The target was a UrcA family protein: MRLAAALATGLMLSMFTAGSASAMEPVVAKLRAATEKKVKFVAAGTIFQSEGTQCVAAVPNYRTITLEACRQLSRRFGAIDSLGDARRSLSSEKLATCNGSRA

The starting antibody Fv, with heavy (HC) and light (LC) chains each numbered sequentially: VH: QVQLVQSGAEVKKPGSSVKVSCKASGGSISYHKVSWVRQAPGQGLEYLGEVLPYYNFANYNKKFKGRVTITADKSTSTAYMELSSLRSEDTAVYYCARDPYSYSYDNPGIAYWGQGTMVTVSS VL: DVVMTQSPLSLPVTLGQPASISCRSSQSLDADFGDDFLNWFQQRPGQSPRRLIYKASNRDSGVPDRFSGSGSGTDFTLKISRVEAEDVGVYYCMQVLQPPNTFGQGTKLEIK

This is the structural model for those sequences.
């Protein structure tokens, strides 16, 4: 399933192979509720820039797609619909845990 | 080939501050987390904190209760650690260390270490 | 903070014999995608630490294959299949999942 998605986003693979020694695939958190203003927020050692229904980590790290990042984002922005990049995303089980831990 | 070169040994009095530098050669630090770790004589390793140079944003070990400040200067590829209100217990070797590539999901953690900087706090 | 507990803290070993070091974390180190964010370091006498293992079981470049890491969740092990004289030093585990990173206490490996 995710390999098929990666193939469908073949342009993203070319970003890792074709041009930039440090090219990074951004990580996107999709928010249930839109933010009113552009906000920078740090979650699990990653800086996200949040606007509308998206928080984008243009320079992600190994902690960016994690349950902990999701928990920190959800405490600030409310329910998280997804957290991932073109090849990987937080599992539905971990998303449910993330959103449930807000109480 | 990345090398981290730290500033030289320091002897300090209690109550003063120390600022240790860590210069990277062979590559930029912009996209690499830089960590600071210390080791008191005969003791284990203790993590102080880290900086994300792209954002110049730092995370700290709460044990140091705001006494530590970690920064980076991307233009000189140099990270800094400043420890204030020094006590004799702060006598240690201070290491900087860098991730191989912080933005890789496949290789987390610090792989490249500086030579260490001895800081002696004498009463 | 995640507490990392190593055992034993002192490990005398006869040359050529195996050695095993345990590391336990107070919280699961399972990151997404099947990885555990646990690293192992070696510090030889008078030297800076050197990373041996990342993600519990992956050897760093240049690390001899007599070193291996295993485990998952909260329980991890570093093994040396045949201890050599150059392996003398202190070994540390470190978790890298939850800020701040935290080290175990260290295990001092000595030759009998």
């Amino acid at each position: 399933m995710r390999l098929a998605a990666a193939l469908a986003t073949g342009l993203m693979l070319s970003m890792f192979t074709a041009g930039s020694a440090s090219a990074m695939e951004p990580v996107v958190a999709k928010l249930r509720a839109a933010t009113e203003k552009k906000v920078k927020f740090v979650a699990a050692g990653t800086i996200f820039q949040s606007e509308g229904t998206q928080c984008v980590a243009a320079v992600p790290n190994y902690r960016t797609i994690t349950l902990e990042a999701c928990r920190q984002l959800s405490r600030r922005f409310g329910a998280i619909d997804s957290l991932g990049d073109a090849r990987r995303s937080l599992s539905s089980e971990k998303l449910a845990t993330c959103n449930g831990s807000r109480a | 080939q990345v090398q981290l070169v730290q500033s030289g040994a320091e002897v300090k009095k209690p109550g003063s501050s120390v600022k240790v530098s860590c210069k990277a050669s062979g590559g930029s630090i912009s996209y690499h987390k830089v960590s600071w770790v210390r080791q008191a004589p005969g003791q284990g390793l203790e993590y102080l904190g880290e900086v994300l140079p792209y954002y110049n944003f730092a995370n700290y070990n709460k044990k140091f209760k705001g006494r530590v400040t970690i920064t980076a200067d991307k233009s000189t590829s140099t990270a800094y650690m400043e420890l204030s209100s020094l006590r004799s217990e702060d006598t240690a070797v201070y290491y900087c260390a860098r991730d191989p590539y912080s933005y890789s999901y496949d290789n987390p953690g610090i792989a490249y270490w500086g030579q260490g900087t001895m800081v002696t706090v004498s009463s | 903070d995640v507490v990392m507990t190593q055992s034993p803290l002192s490990l005398p070993v006869t040359l050529g014999q195996p050695a095993s070091i345990s590391c336990r974390s107070s919280q699961s180190l399972d990151a997404d995608f099947g990885d555990d964010f646990l690293n192992w370091f070696q510090q030889r006498p008078g030297q800076s630490p050197r990373r041996l293992i990342y993600k519990a079981s992956n050897r760093d470049s240049g690390v001899p294959d007599r070193f291996s890491g295993s485990g998952s969740g909260t329980d991890f092990t570093l093994k040396i299949s045949r201890v050599e004289a150059e392996d003398v030093g202190v070994y540390y585990c470190m978790q890298v999942l939850q800020p701040p990173n935290t080290f175990g206490q260290g295990t001092k490996l000595e030759i009998k």

All structures and binding outcomes here were predicted from modeled complexes, not measured.

## Step 1

HC Y54→N/Y55→K/P108→L replaced three rings that lay against target V59, I47 and Y62, respectively. Grafting these mutations onto the starting design loosened its predicted grip. The variant could not be placed reliably, but the polar replacements may have covered the hydrophobic V59/I47 patch poorly.

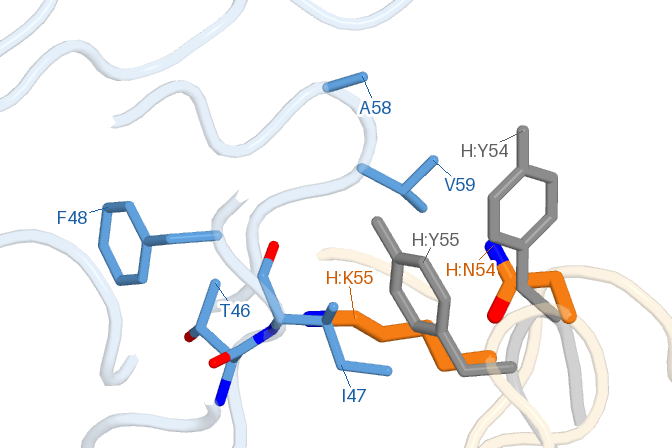
HC Y54→N/Y55→K overlaid on the earlier pose near target I47 and V59, with old side chains gray, new ones orange and target residues blue. Dashes in these pictures mark polar contacts in a single prediction; a bond that most other predictions lack is treated as absent in the text.

## Step 2

HC Y55→I/LC N101→S changed the tyrosine on target I47 and the asparagine hydrogen-bonded to target R63. One would expect this variant to bind more weakly than the starting design. Its position on the target was uncertain. Serine may have been too short to reach R63, although the two mutations were not separated.

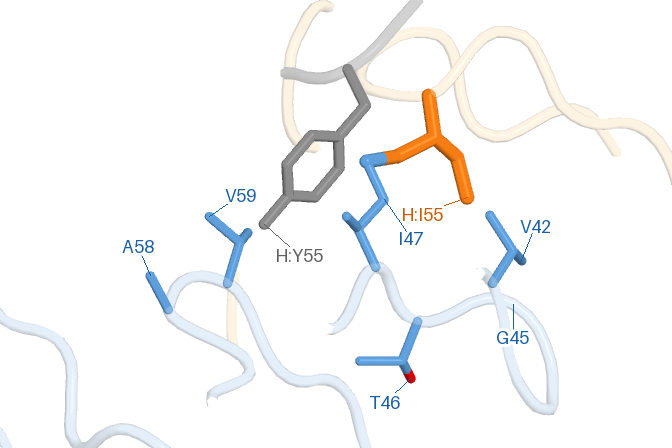
HC Y55→I near target V42, I47 and V59.

## Step 3

Next came HC S102→Q/HC G109→K/LC V96→W. The serine shared a backbone hydrogen bond with target Y62, which the glycine grazed. The valine rested on Y62 and made backbone hydrogen bonds to it and to target R63. The combination was predicted to disfavor complex formation, so the starting design stayed. No dependable pose emerged; three larger side chains together may have crowded Y62.

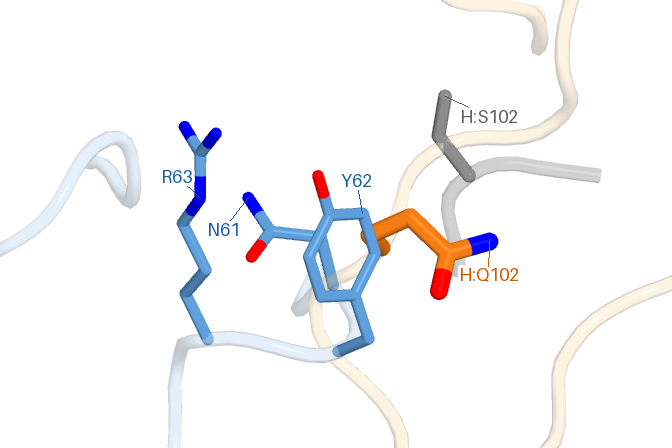
HC S102→Q overlaid on the earlier pose beside target N61, Y62 and R63.

## Step 4

HC Y55→I/LC V96→I revisited the residues on target I47 and Y62. Adding the pair to the starting design improved its predicted grip, and this became the best design so far.

Both isoleucines kept their predecessors' contacts, while HC Y103 lost its packing against target P60 and N61. These branched hydrophobic side chains may simply have fitted better. Since step 2 also contained HC Y55→I, the difference between those outcomes lay in the LC mutations.

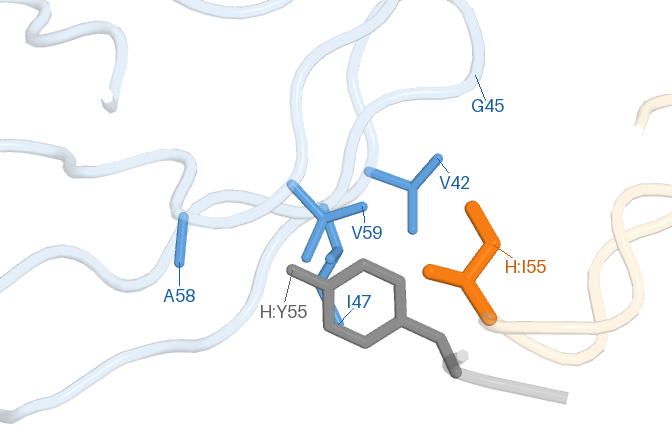
HC Y55→I with target G45, I47 and V59.

## Step 5

HC Y105→I/LC D32→S replaced a tyrosine on target Y62 and an aspartate that hydrogen-bonded to target S91 and formed a salt bridge with target K94. The variant was expected to bind about as tightly as the best design so far, and was not kept.

The isoleucine touched target Y62 and R88, while the serine only brushed target I65, L90 and K94. Either the salt bridge contributed little, as is common for exposed ones, or the isoleucine offset its loss.

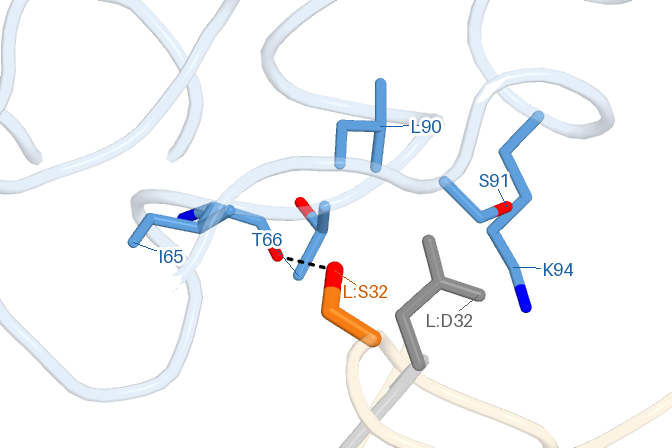
LC D32→S near target S91 and K94.

## Step 6

In LC A31→M/F33→L/P99→Q, the old alanine had grazed target K94, the phenylalanine had sat against target I65, R88 and S89, and the proline had leaned on target R63. These mutations were predicted to strongly disfavor complex formation. The new contacts could not be trusted, but leucine may have been a poor substitute for a flat ring spanning that surface.

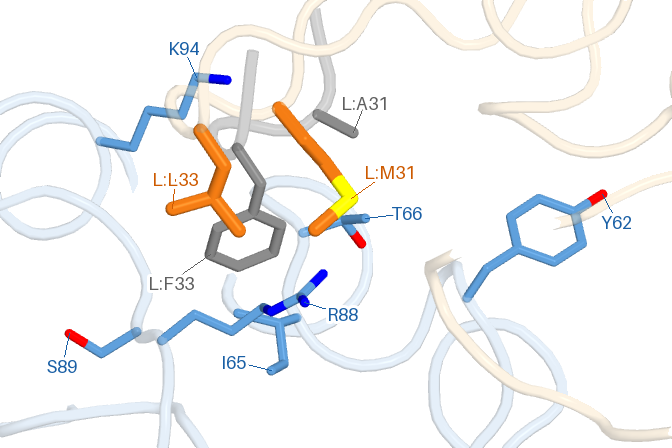
LC A31→M/F33→L near target I65, R88, S89 and K94.

## Step 7

HC S104→W/LC F33→L/LC F37→H altered a serine at the edge of target Y62, the ring beside target I65 and R88, and another ring lying on Y62. Grafting them onto the best design so far greatly loosened its predicted grip, and left no reliable pose. Sharing LC F33→L with step 6 cast suspicion on that mutation, though the bulky tryptophan or more polar histidine could also have hurt.

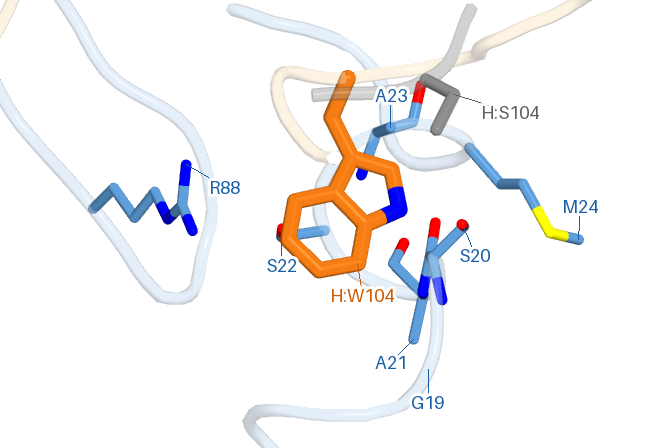
HC S104→W overlaid on the earlier pose near target S22, A23, M24 and R88.

## Step 8

HC K33→M/HC P108→M/LC F37→L removed a positive charge near target R63 and changed two residues packed against target Y62. One would expect weaker binding from this variant than from the best design so far.

HC M108 still met Y62, but LC L37 hardly reached it, and HC M33 only skimmed target N61. LC I96 lost its backbone bond to Y62 and LC Q98 left target E68, although HC Y105 gained target I65. A looser hold on Y62 probably outweighed any relief of charge repulsion.

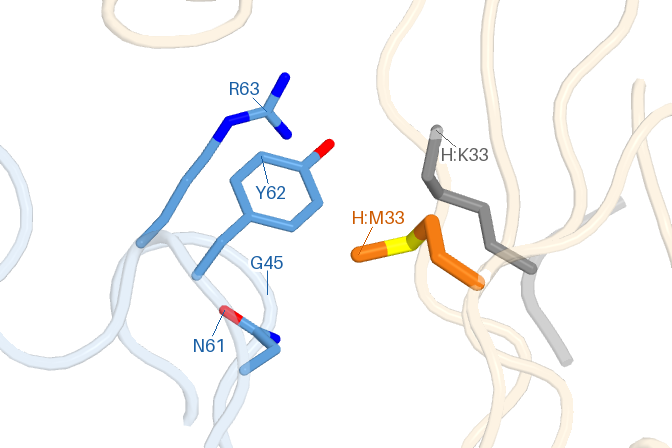
HC K33→M near target N61, Y62 and R63.

## Step 9

HC Y105→W/LC F33→Y enlarged the ring on target Y62 and added a hydroxyl to the ring on target I65, R88 and S89. In the prediction, complex formation was essentially unaffected, and the step 4 design remained.

The tryptophan spread across target P60, N61, Y62, I65 and R88. The tyrosine kept I65 and R88 and hydrogen-bonded to the Y62 backbone. HC K33 also bonded to Y62, but HC Y54 lost target V59 and LC Q98 lost target E68, so gains and losses may have canceled.

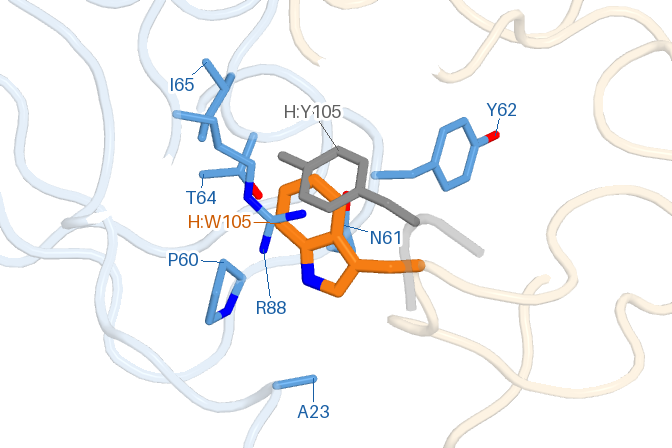
HC Y105→W among target P60, N61, Y62, I65 and R88.

## Step 10

LC D30→W/D32→L/P99→Q replaced two aspartates that engaged target K94, by a backbone hydrogen bond and a salt bridge respectively, and the proline on target R63. Placing these in the best design so far sharply weakened its predicted grip. The binding geometry was unresolved. Losing the salt bridge had been tolerated in step 5, so putting two large hydrophobic groups beside a lysine may have mattered more. LC P99→Q, shared with step 6, was another suspect.

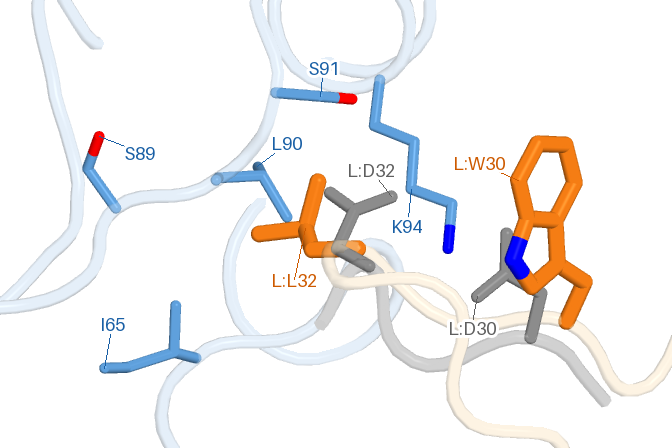
LC D30→W/D32→L overlaid on the earlier pose near target S91 and K94.

## Step 11

HC S102→Q/HC Y103→V/LC I96→Y changed a serine that now only skirted target P60, N61 and Y62, a tyrosine on target V59, and the isoleucine on Y62. One would expect the variant to bind about as tightly as the best design so far, which was retained.

The glutamine made only glancing contacts, and the valine met target M24. LC Y96 lay on Y62 and kept the backbone bond to target R63, though not the one to Y62. Its accommodation suggested that a ring at LC 96 was not in itself the trouble in step 3.

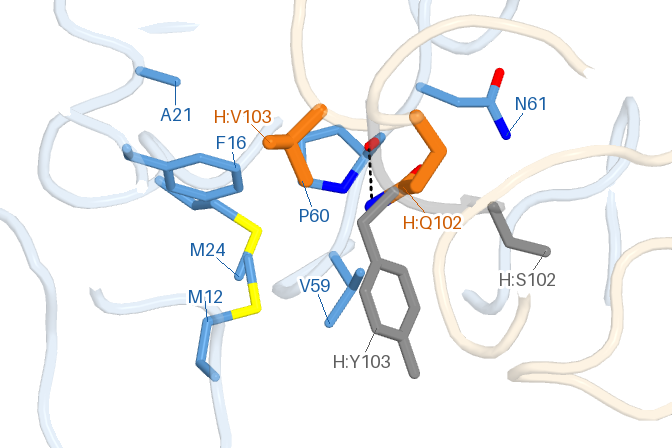
HC S102→Q/Y103→V near target M24, V59, P60 and N61.

## Step 12

In HC I110→P/LC F33→H/LC I96→A, the first residue had no lasting target contact, the second covered target I65, R88 and S89, and the third held target Y62 and R63. The set was computed to disfavor complex formation heavily, and gave no trustworthy pose. Histidine and alanine both offered less hydrophobic surface, and proline may have distorted the base of CDR-H3.

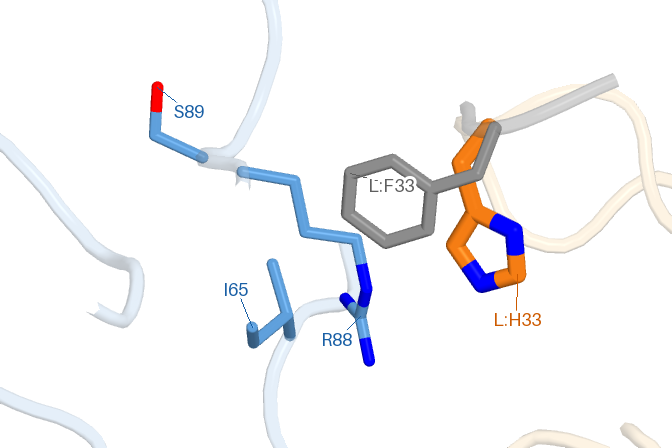
LC F33→H beside target I65, R88 and S89.

## Step 13

HC Y103→W/HC Y105→V/LC F37→M enlarged the ring on target V59 and removed two rings from around target Y62. Grafted onto the best design so far, the mutations loosened its modeled grip substantially. With the pose in doubt, one plausible reason was reduced packing around Y62. HC 105 had tolerated isoleucine in step 5, so losing that ring alone seemed an insufficient explanation.

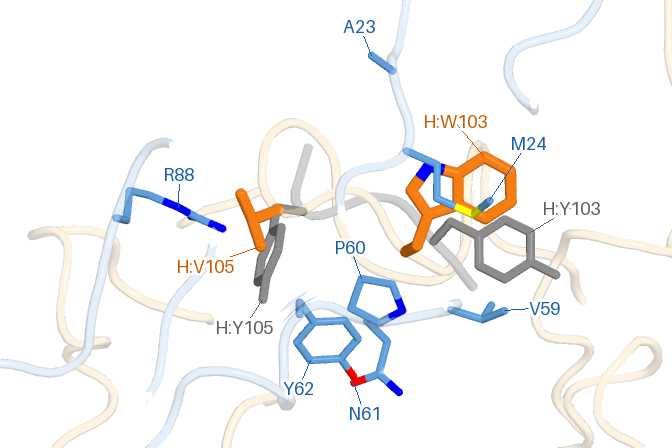
HC Y103→W/Y105→V near target V59, Y62 and R88.

## Step 14

HC Y54→K/HC F57→L/LC P99→N replaced the tyrosine on target V59, the phenylalanine on target V42 and G45, and the proline on target R63. This variant was expected to bind more tightly than the best design so far, and took its place.

Lysine and leucine preserved the old contacts, the lysine presumably through its hydrocarbon stem. HC I55 gained target V59, HC Y103 regained target N61, and HC Y105 reached target M24. The asparagine made no persistent contact, HC L52 left G45, and LC I96 lost its bond to R63, while HC K33 was no longer near that like charge. Slimmer CDR-H2 side chains may have let the HC settle better.

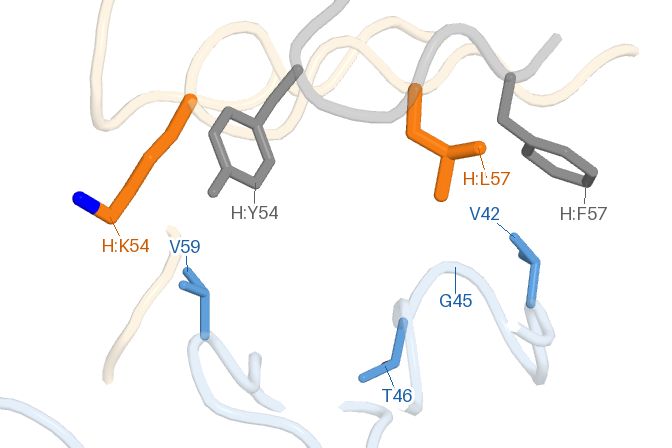
HC Y54→K/F57→L with target V42, G45 and V59.

## Step 15

HC Y31→N/Y101→N/S102→P changed two tyrosines that by then had no stable target contact, and a serine lightly touching target N61 and Y62. The trio was predicted to favor complex formation and was carried forward.

Neither asparagine engaged the target steadily, but HC P102 restored the backbone-to-backbone hydrogen bond with Y62. HC K33 also bonded to Y62, returning close to target R63, and LC D32 settled against target S91. Proline may have stiffened the loop in a suitable shape, although its effect was not isolated.

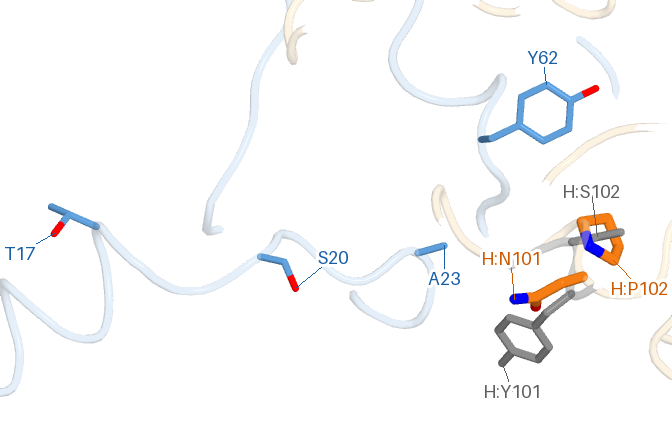
HC Y101→N/S102→P near target S20, A23 and Y62.

## What the predictions favored

The best design overall combined steps 4, 14 and 15. Its interface was modeled with confidence, and its predicted binding was far better than at the start.

Its sequence was: VH: QVQLVQSGAEVKKPGSSVKVSCKASGGSISNHKVSWVRQAPGQGLEYLGEVLPKINLANYNKKFKGRVTITADKSTSTAYMELSSLRSEDTAVYYCARDPNPYSYDNPGIAYWGQGTMVTVSS VL: DVVMTQSPLSLPVTLGQPASISCRSSQSLDADFGDDFLNWFQQRPGQSPRRLIYKASNRDSGVPDRFSGSGSGTDFTLKISRVEAEDVGVYYCMQILQNPNTFGQGTKLEIK

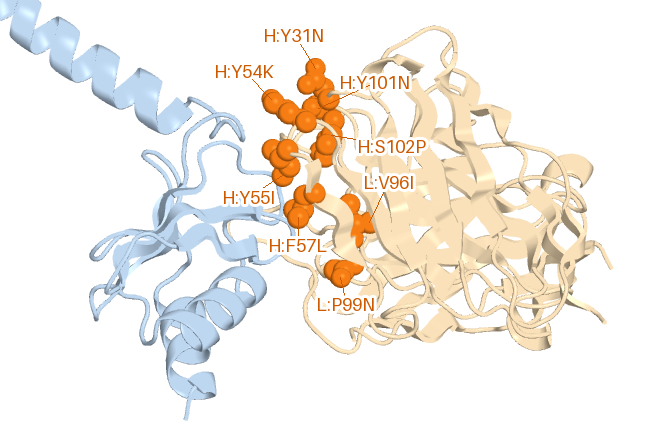
The final complex, with the target pale blue, the binder pale orange and the mutated side chains as orange spheres.

The predictions favored surrounding target Y62 with rings and hydrophobic side chains: HC Y105 and P108, and LC F37 and I96. HC P102, HC K33 and LC I96 supplied hydrogen bonds to it, and HC E50 paired with neighboring target R63. HC 103, HC 105 and LC 96 allowed some variation.

On one flank, target V42, I47 and V59 were well served by the nonaromatic carbon chains of HC L57, I55 and K54. On the other, target I65 and R88 appeared to prefer phenylalanine or tyrosine at LC 33, and target K94 suited acidic or small polar neighbors, such as LC D30 with aspartate or serine at LC 32.

The predictions argued against leucine or histidine at LC 33, replacing LC F37, LC N101 or HC P108, and placing bulky hydrophobic residues beside target K94. Because mutations always came in groups, each of these preferences remained an inference.